# A minibinder against an acyl-CoA oxidase domain protein

The target is an acyl-CoA oxidase C-terminal domain-containing protein from Peronosporaceae.

Target sequence: MQFIANIGKPSYSQPRSKQQWLGLDTFVDVYQQRFLHLLGELEQKVVAEPSTAAGIQNNSMHCYKLANAYTYLVLVTNFVEAVRSPSTLTSERLSSAEILHVLQLLCRLFTLTQLDTFAGEFIESGCVFPTDMPLIRANIEELLVQIRPHAVTLVDGFNLSDHVLNSTLGRYDGNVYEALYESAQHDPLNHSSDKVALHELLRPIRDEIARETASKSRL

Starting binder: SLEDILKEMIRFFISDPGQREFLRNSDEGFPFLLFFYNLSQDISEENGDDDVIDIVDELLESL

Predicted complex (target, then binder):
Amino acid sequence: MQFIANIGKPSYSQPRSKQQWLGLDTFVDVYQQRFLHLLGELEQKVVAEPSTAAGIQNNSMHCYKLANAYTYLVLVTNFVEAVRSPSTLTSERLSSAEILHVLQLLCRLFTLTQLDTFAGEFIESGCVFPTDMPLIRANIEELLVQIRPHAVTLVDGFNLSDHVLNSTLGRYDGNVYEALYESAQHDPLNHSSDKVALHELLRPIRDEIARETASKSRL
Amino acid sequence: SLEDILKEMIRFFISDPGQREFLRNSDEGFPFLLFFYNLSQDISEENGDDDVIDIVDELLESL
């Protein structure tokens, strides 16, 4: 978490082009800046309280925002890293290069849809500007067009991370969500706060934590 | 500081049975577990002490 040393330091971001809003390193940077901003705000709220414990208890909604911001930062960072290398996934229908391309589309879609959903937090952080939002939304629409031919193949062909991808798409545009995933789930998704989506996205990490807890007295 | 905030968030969950039940049985609790576990590892490595790890360990044992 080397970027945490930058808490409280000013950000000098500028509005970006539509093409810059497809950059994988841009995604990691703006998610880091949102997390740092929420952390700095929570620190200020806590300092205004008689104790740190009281500060935490009285600002529980801000603690929720902070935990969610960290979680999506981890997911975006891991997804960006995963799509920089050839995929280990295999498919009867797609070559390794086609799989990587589709995963890059999904990484961009996942990242931009969550950015759009939480635009207020990103704009308040100073790393995203109101003039960026129409460009981000235009990219989301174009990505959905590019992904649509692959929707059935994605559900069938990508076994290990399919729950993560399904949850990511479930928050954006109800029509695309309903068309791609509803029949496969048979589950009424709760769209408030992304609760079910977040669980499916983090399931591999949650399983790692459970293994570590069971195997040793540490943690 | 970040470490103090993290410690007090974890202590809040230790002290409140409802919050611990939230962590055990709710998909909504997982962001807190990820936050507590991963960030405490980074802080412990950075600071060279295990104070935050010991508190996280106490929470996990209570689950």
């Amino acid at each position: 978490m080397q970027f945490i040393a930058n808490i409280g330091k000013p950000s000098y971001s500028q509005p970006r082009s539509k093409q810059q809003w497809l950059g994988l390193d841009t995604f990691v940077d703006v998610y880091q800046q949102r997390f740092l901003h929420l952390l700095g705000e929570l620190e200020q709220k806590v300092v205004a309280e008689p104790s740190t414990a009281a500060g935490i208890q009285n600002n529980s909604m801000h603690c929720y925002k902070l935990a969610n911001a960290y979680t999506y930062l981890v997911l975006v960072t891991n997804f960006v890293e995963a799509v920089r290398s050839p995929s280990t996934l295999t498919s009867e229908r797609l070559s390794s290069a086609e799989i990587l391309h589709v995963l890059q589309l999904l990484c961009r879609l996942f990242t931009l849809t969550q950015l759009d959903t939480f635009a207020g937090e990103f704009i308040e952080s100073g790393c995203v500007f109101p003039t960026d939002m129409p460009l981000i939304r235009a990219n989301i629409e174009e990505l959905l067009v590019q992904i649509r031919p692959h929707a059935v193949t994605l559900v069938d062909g990508f076994n290990l991370s399919d729950h993560v991808l399904n949850s990511t798409l479930g928050r954006y545009d109800g029509n695309v969500y309903e068309a791609l995933y509803e029949s496969a789930q048979h589950d009424p998704l709760n769209h408030s706060s992304d609760k079910v989506a977040l669980h499916e996205l983090l399931r591999p990490i949650r399983d790692e934590i459970a293994r570590e807890t069971a195997s040793k007295s540490r943690l | 500081s970040l470490e103090d905030i993290l410690k007090e968030m974890i202590r809040f969950f230790i002290s409140d049975p409802g919050q611990r039940e939230f962590l055990r049985n709710s998909d909504e609790g997982f962001p807190f577990l990820l936050f507590f576990y991963n960030l405490s590892q980074d802080i412990s490595e950075e600071n060279g002490d295990d104070d935050v790890i010991d508190i996280v360990d106490e929470l996990l044992e209570s689950l």

All structures and binding outcomes here are computed predictions, not measurements.

## The first helix and the edges of the third

In simulations of the complex, the variant with M to L at position 9 is predicted to bind less favorably than the starting binder. M9, in the binder's first helix, rests against target I56 and C63, whereas the leucine variant cannot be placed reliably. A flexible, unbranched chain may fit here better than a branched one. The starting binder remains the parent sequence, on which the next variant is built.

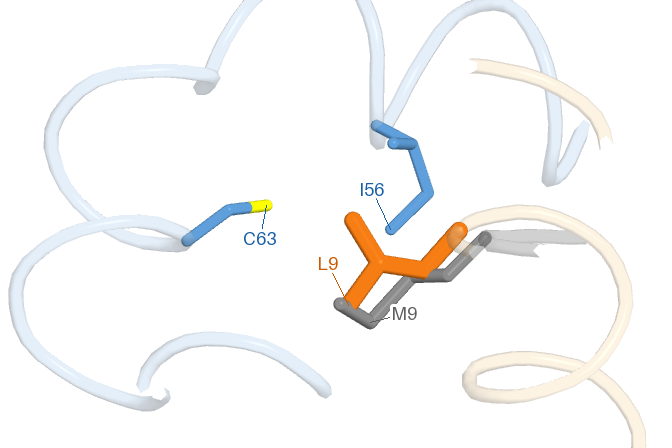
M to L at position 9 beside target I56 and C63, with the old side chain gray, the new one orange and target residues blue. These views use one predicted model apiece and draw its polar contacts as dashes; the text counts only contacts that most of the models share.

The swap of L to M at position 39 is predicted to be beneficial. In the binder's third helix, L39 only grazes target I4 and Y70, while methionine settles against I4, probably helped by its longer reach. M39 enters the parent sequence.

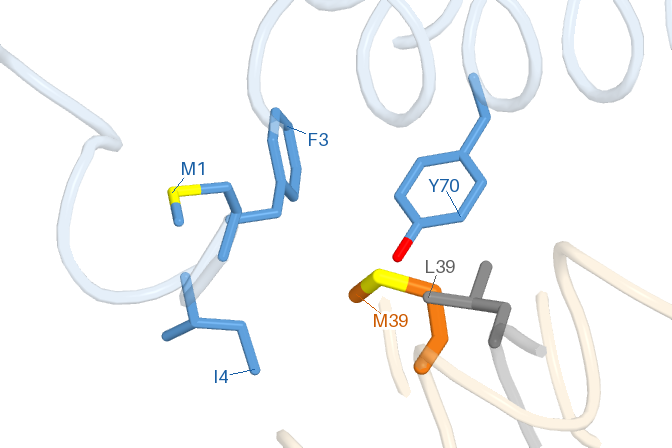
L to M at position 39, with target M1, F3, I4 and Y70.

For the variant with L to Q at position 33, the modelled interface binds worse. Binder L33 has no lasting contact with the target and the variant has no dependable pose, so contacts do not explain the loss. Leucine may support the binder's own fold, and it stays.

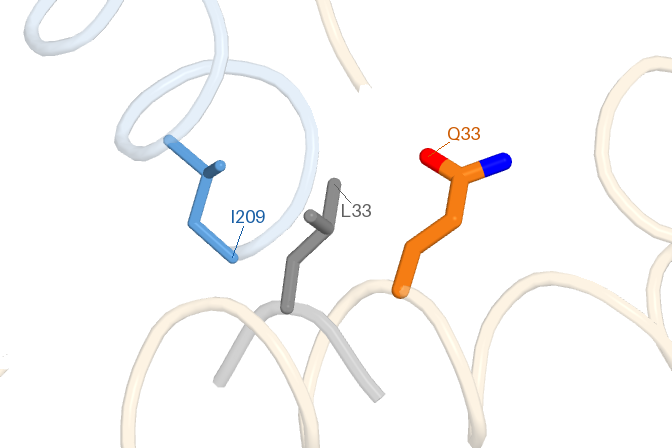
L to Q at position 33, near target I209.

Consider M to Y at position 39: predicted affinity falls far below that of the parent sequence. Methionine lies against target I4, but with tyrosine the binder finds no convincing placement. The site seems to suit a pliable chain better than a bulky, rigid ring, and M39 is kept.

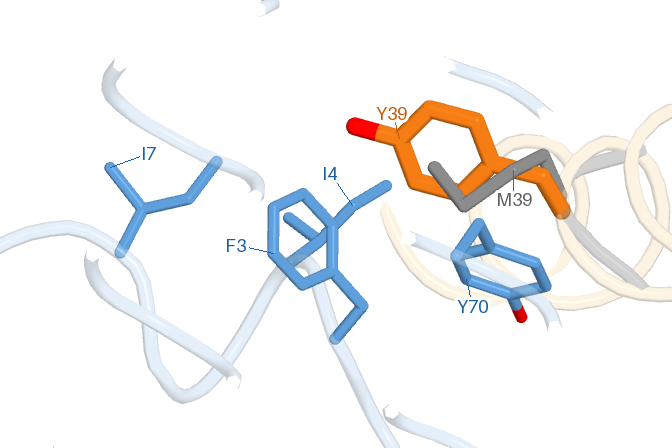
M to Y at position 39, overlaid on the earlier pose, with target F3, I4, I7 and Y70.

## The central patch and the target's N-terminus

The computed outcome of F to T at position 32 is a loss of binding. Binder F32 covers target C63, Y64 and A67, while threonine only brushes the last two. The binder shifts, its F13, Q19 and F22 meet target Y64, and its P31 leaves target A67. The new contacts apparently cannot replace the ring, and the swap is dropped.

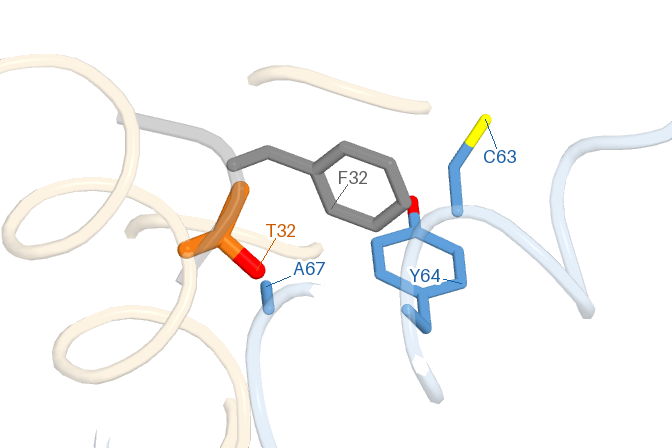
F to T at position 32, with target C63, Y64 and A67.

In simulations, the variant combining F to Y at position 32 with D to E at position 42 is predicted to bind more favorably than the parent sequence. Tyrosine preserves the ring's contacts and adds a hydrogen bond to the backbone of target Y64. Where aspartate hardly reaches target M1 and I4, the longer glutamate lies against both and hydrogen-bonds to the M1 backbone. Either swap could account for the gain, and both are carried forward.

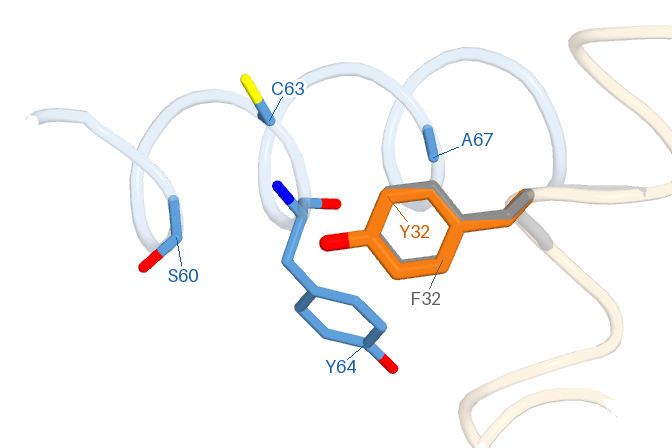
F to Y at position 32, with target S60, C63, Y64 and A67.

The swap of L to R at position 34 is predicted to be strongly detrimental. Leucine nestles among target Y70, T71 and V74. Arginine loses V74, the pose moves, and binder E42 no longer rests on target M1. A long, charged chain is probably costly on this largely nonpolar patch, and L34 stays.

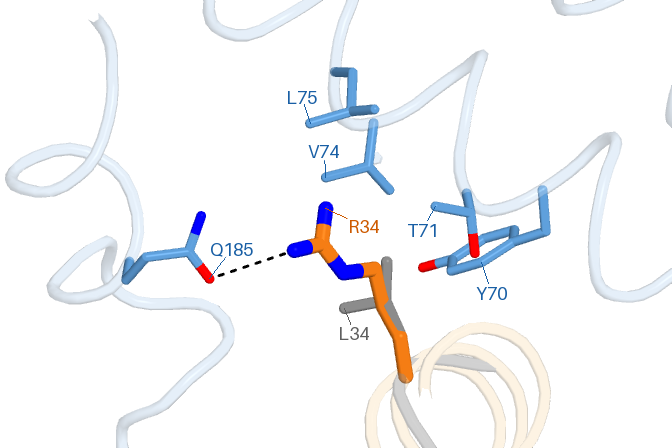
L to R at position 34, with target Y70, T71, V74, L75 and Q185.

For the variant with D to V at position 27 and F to W at position 35, the modelled interface binds far worse. Neither residue at 27 holds a steady target contact in this comparison. Binder F35 meets the target's F35, L66, A67 and Y70; tryptophan loses A67, and the binder shifts, bringing its F30 to target T71 and its P31 to target N68. The larger ring may crowd the site, but the two effects cannot be separated. Neither swap is kept.

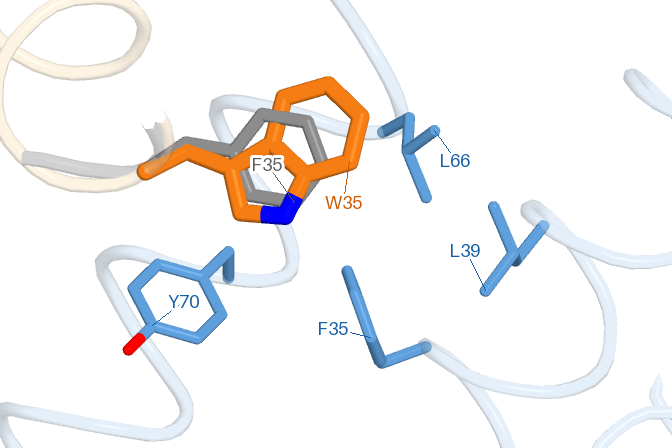
F to W at position 35, with target F35, L39, L66 and Y70.

Consider M to Q at position 9 together with E to K at position 42: predicted affinity is lowered. Glutamine retains methionine's contacts with target I56 and C63, and binder L2 gains target I7. Lysine still touches target I4 but gives up M1 and its backbone hydrogen bond. That loss, or a polar amide on a nonpolar surface, could be responsible. The parent sequence stands.

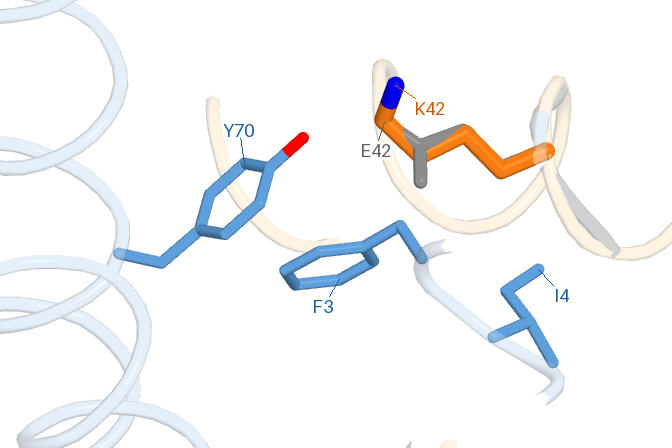
E to K at position 42, with target F3, I4 and Y70.

The computed outcome of Y to A at position 32 is a large loss. Alanine only skims target A67, surrendering the packing on C63 and Y64 and the hydrogen bond. Binder F13 and F22 reach target Y64, but binder M39 loses target F3 and Y70. As with threonine, the result suggests a need for a broad ring, and Y32 remains.

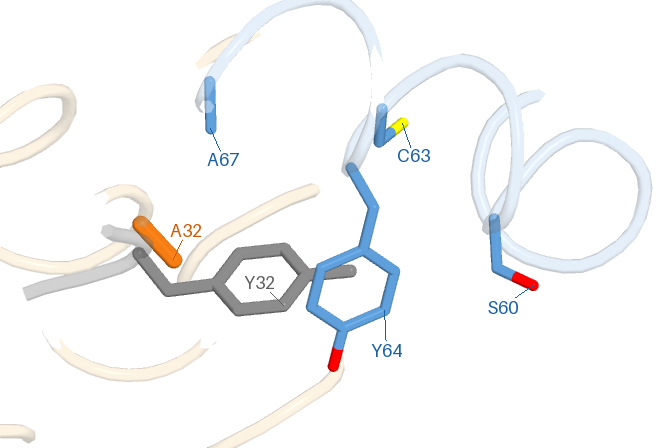
Y to A at position 32, with target S60, C63, Y64 and A67.

In simulations, the variant with E to L at position 42 is predicted to bind less favorably than the parent sequence. Leucine scarcely reaches target M1 and I4, and its side chain cannot make glutamate's hydrogen bond. Binder M39 and E46 also lose target F3 and I4, respectively. The target's exposed backbone seems to prefer a hydrogen-bond acceptor, and E42 is retained.

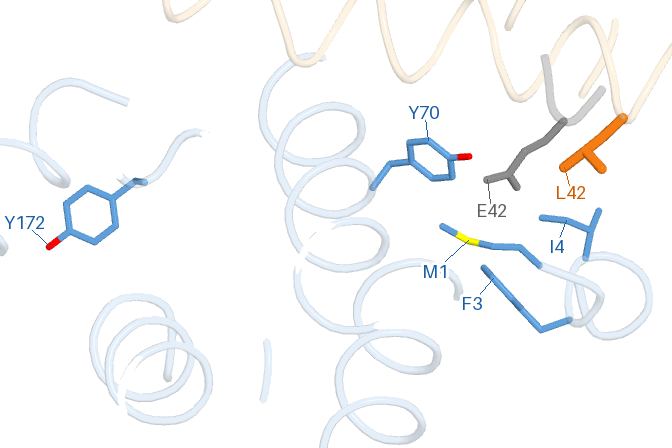
E to L at position 42, with target M1, F3, I4, Y70 and Y172.

## The periphery

The swap of L to I at position 23 is predicted to be essentially inconsequential. Neither side chain, in the binder's second helix, engages the target steadily, which may explain the tolerance. Binder L34 loses target Y70 and binder E42 its packing on target M1, at no evident cost. The parent sequence keeps L23.

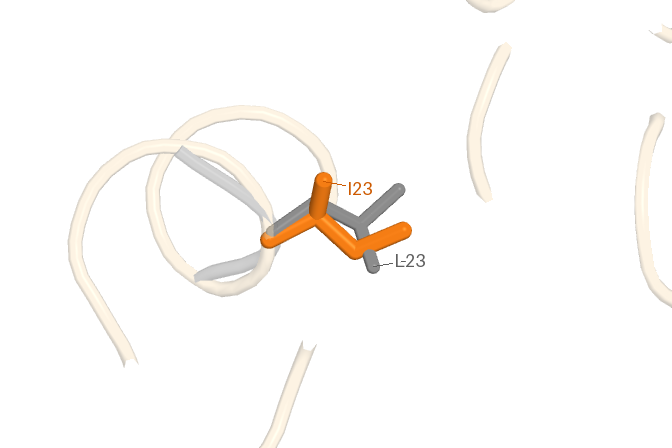
L to I at position 23, with no target residue near enough to draw.

For the variant with F to Q at position 12, the modelled interface binds better. Phenylalanine, in the first helix, only grazes target I56 and Q57. Glutamine lies against I56 and hydrogen-bonds to the backbone of target A53, while elsewhere binder E28 gains a salt bridge to target K195. A well-placed amide seems worth more here than a loosely held ring. Q12 joins the parent sequence.

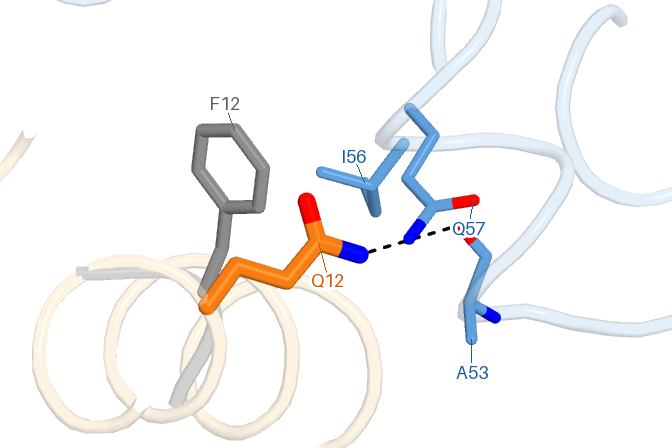
F to Q at position 12, with target A53, I56 and Q57.

Consider E to K at position 61 with L to E at position 63: predicted affinity is sharply lowered. In the fourth helix, position 61 trades faint contacts with target K216 and S217 for one with target L219, while position 63 has no steady partner either way. The pose shifts, breaking the salt bridge to target K195 and loosening packing on target E212 and I4. Lysine may be repelled by the target's basic tail, or losing leucine may unsettle the binder's fold. Both swaps are discarded.

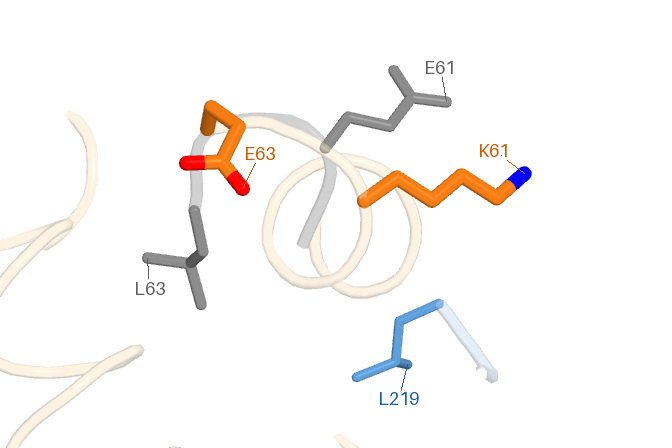
E to K at position 61 and L to E at position 63, with target L219.

## The start of the third helix

The computed outcome of P to F at position 31 is an improvement in binding. Proline touches only target A67, whereas phenylalanine spans target Y64, A67, N68, T71 and L198. The ring appears to fill space between two target helices, outweighing losses such as the contact of binder F35 with target A67. F31 is carried forward.

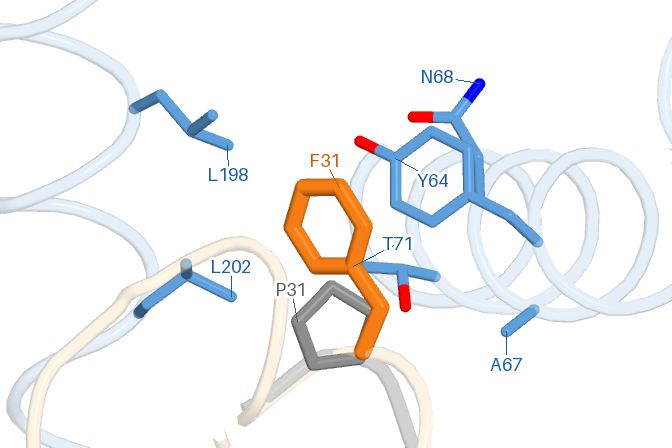
P to F at position 31, with target Y64, A67, N68, T71, L198 and L202.

In simulations, the variant with D to Q at position 27 is predicted to bind far less favorably than the parent sequence. In this parent, aspartate forms a salt bridge with target R206, hydrogen-bonds to H199 and lies against L202. Glutamine instead touches target V196, and in the shifted pose binder F31 loses target A67 and L198. The negative charge probably helps anchor this end of the helix, and D27 stays.

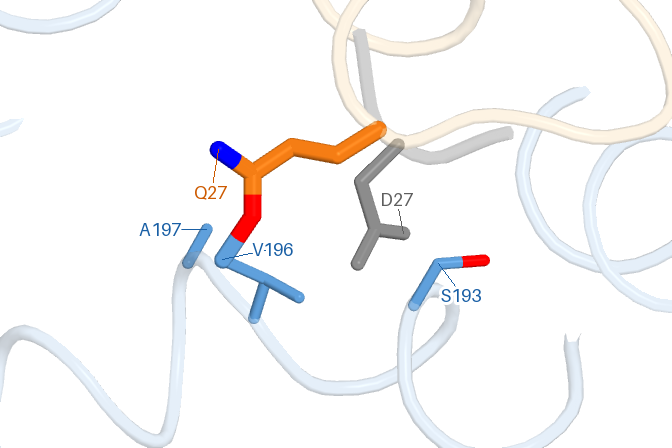
D to Q at position 27, with target S193, V196 and A197.

## The whole interface

The best design carries Q12, F31, Y32, M39 and E42. It is predicted to bind far better than the starting binder, with a confidently modelled interface.

Final sequence: SLEDILKEMIRQFISDPGQREFLRNSDEGFFYLLFFYNMSQEISEENGDDDVIDIVDELLESL

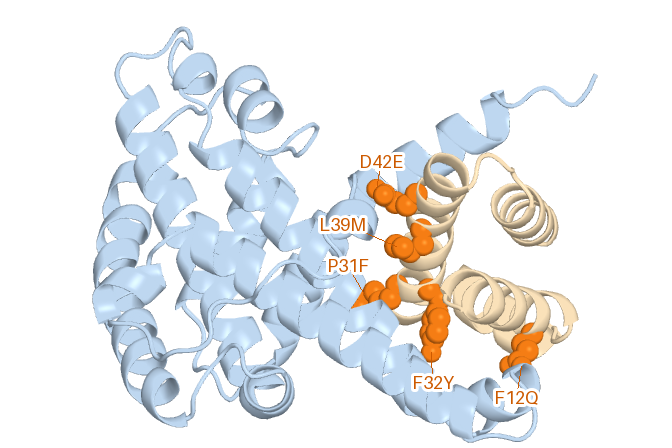
The final complex, with the target pale blue, the binder pale orange and side chains that differ from the start as orange spheres.

The predictions favor a binder whose third helix lays a nonpolar face across the target from C63 to V74, with aromatic rings at binder positions 31, 32 and 35 and leucine at 34. Flexible methionines suit positions 9 and 39. Around this core, the predictions favor specific polar partners: aspartate at 27 for target H199 and R206, glutamine at 12 for the backbone of target A53, and glutamate at 42 for the target's N-terminal backbone.

They disfavor small residues at 32, arginine at 34, leucine at 9 or 42, tyrosine at 39, and glutamine at 27 or 33. Tryptophan at 35 and altered charges at the binder's C-terminus also warrant caution, though these appear only in paired swaps.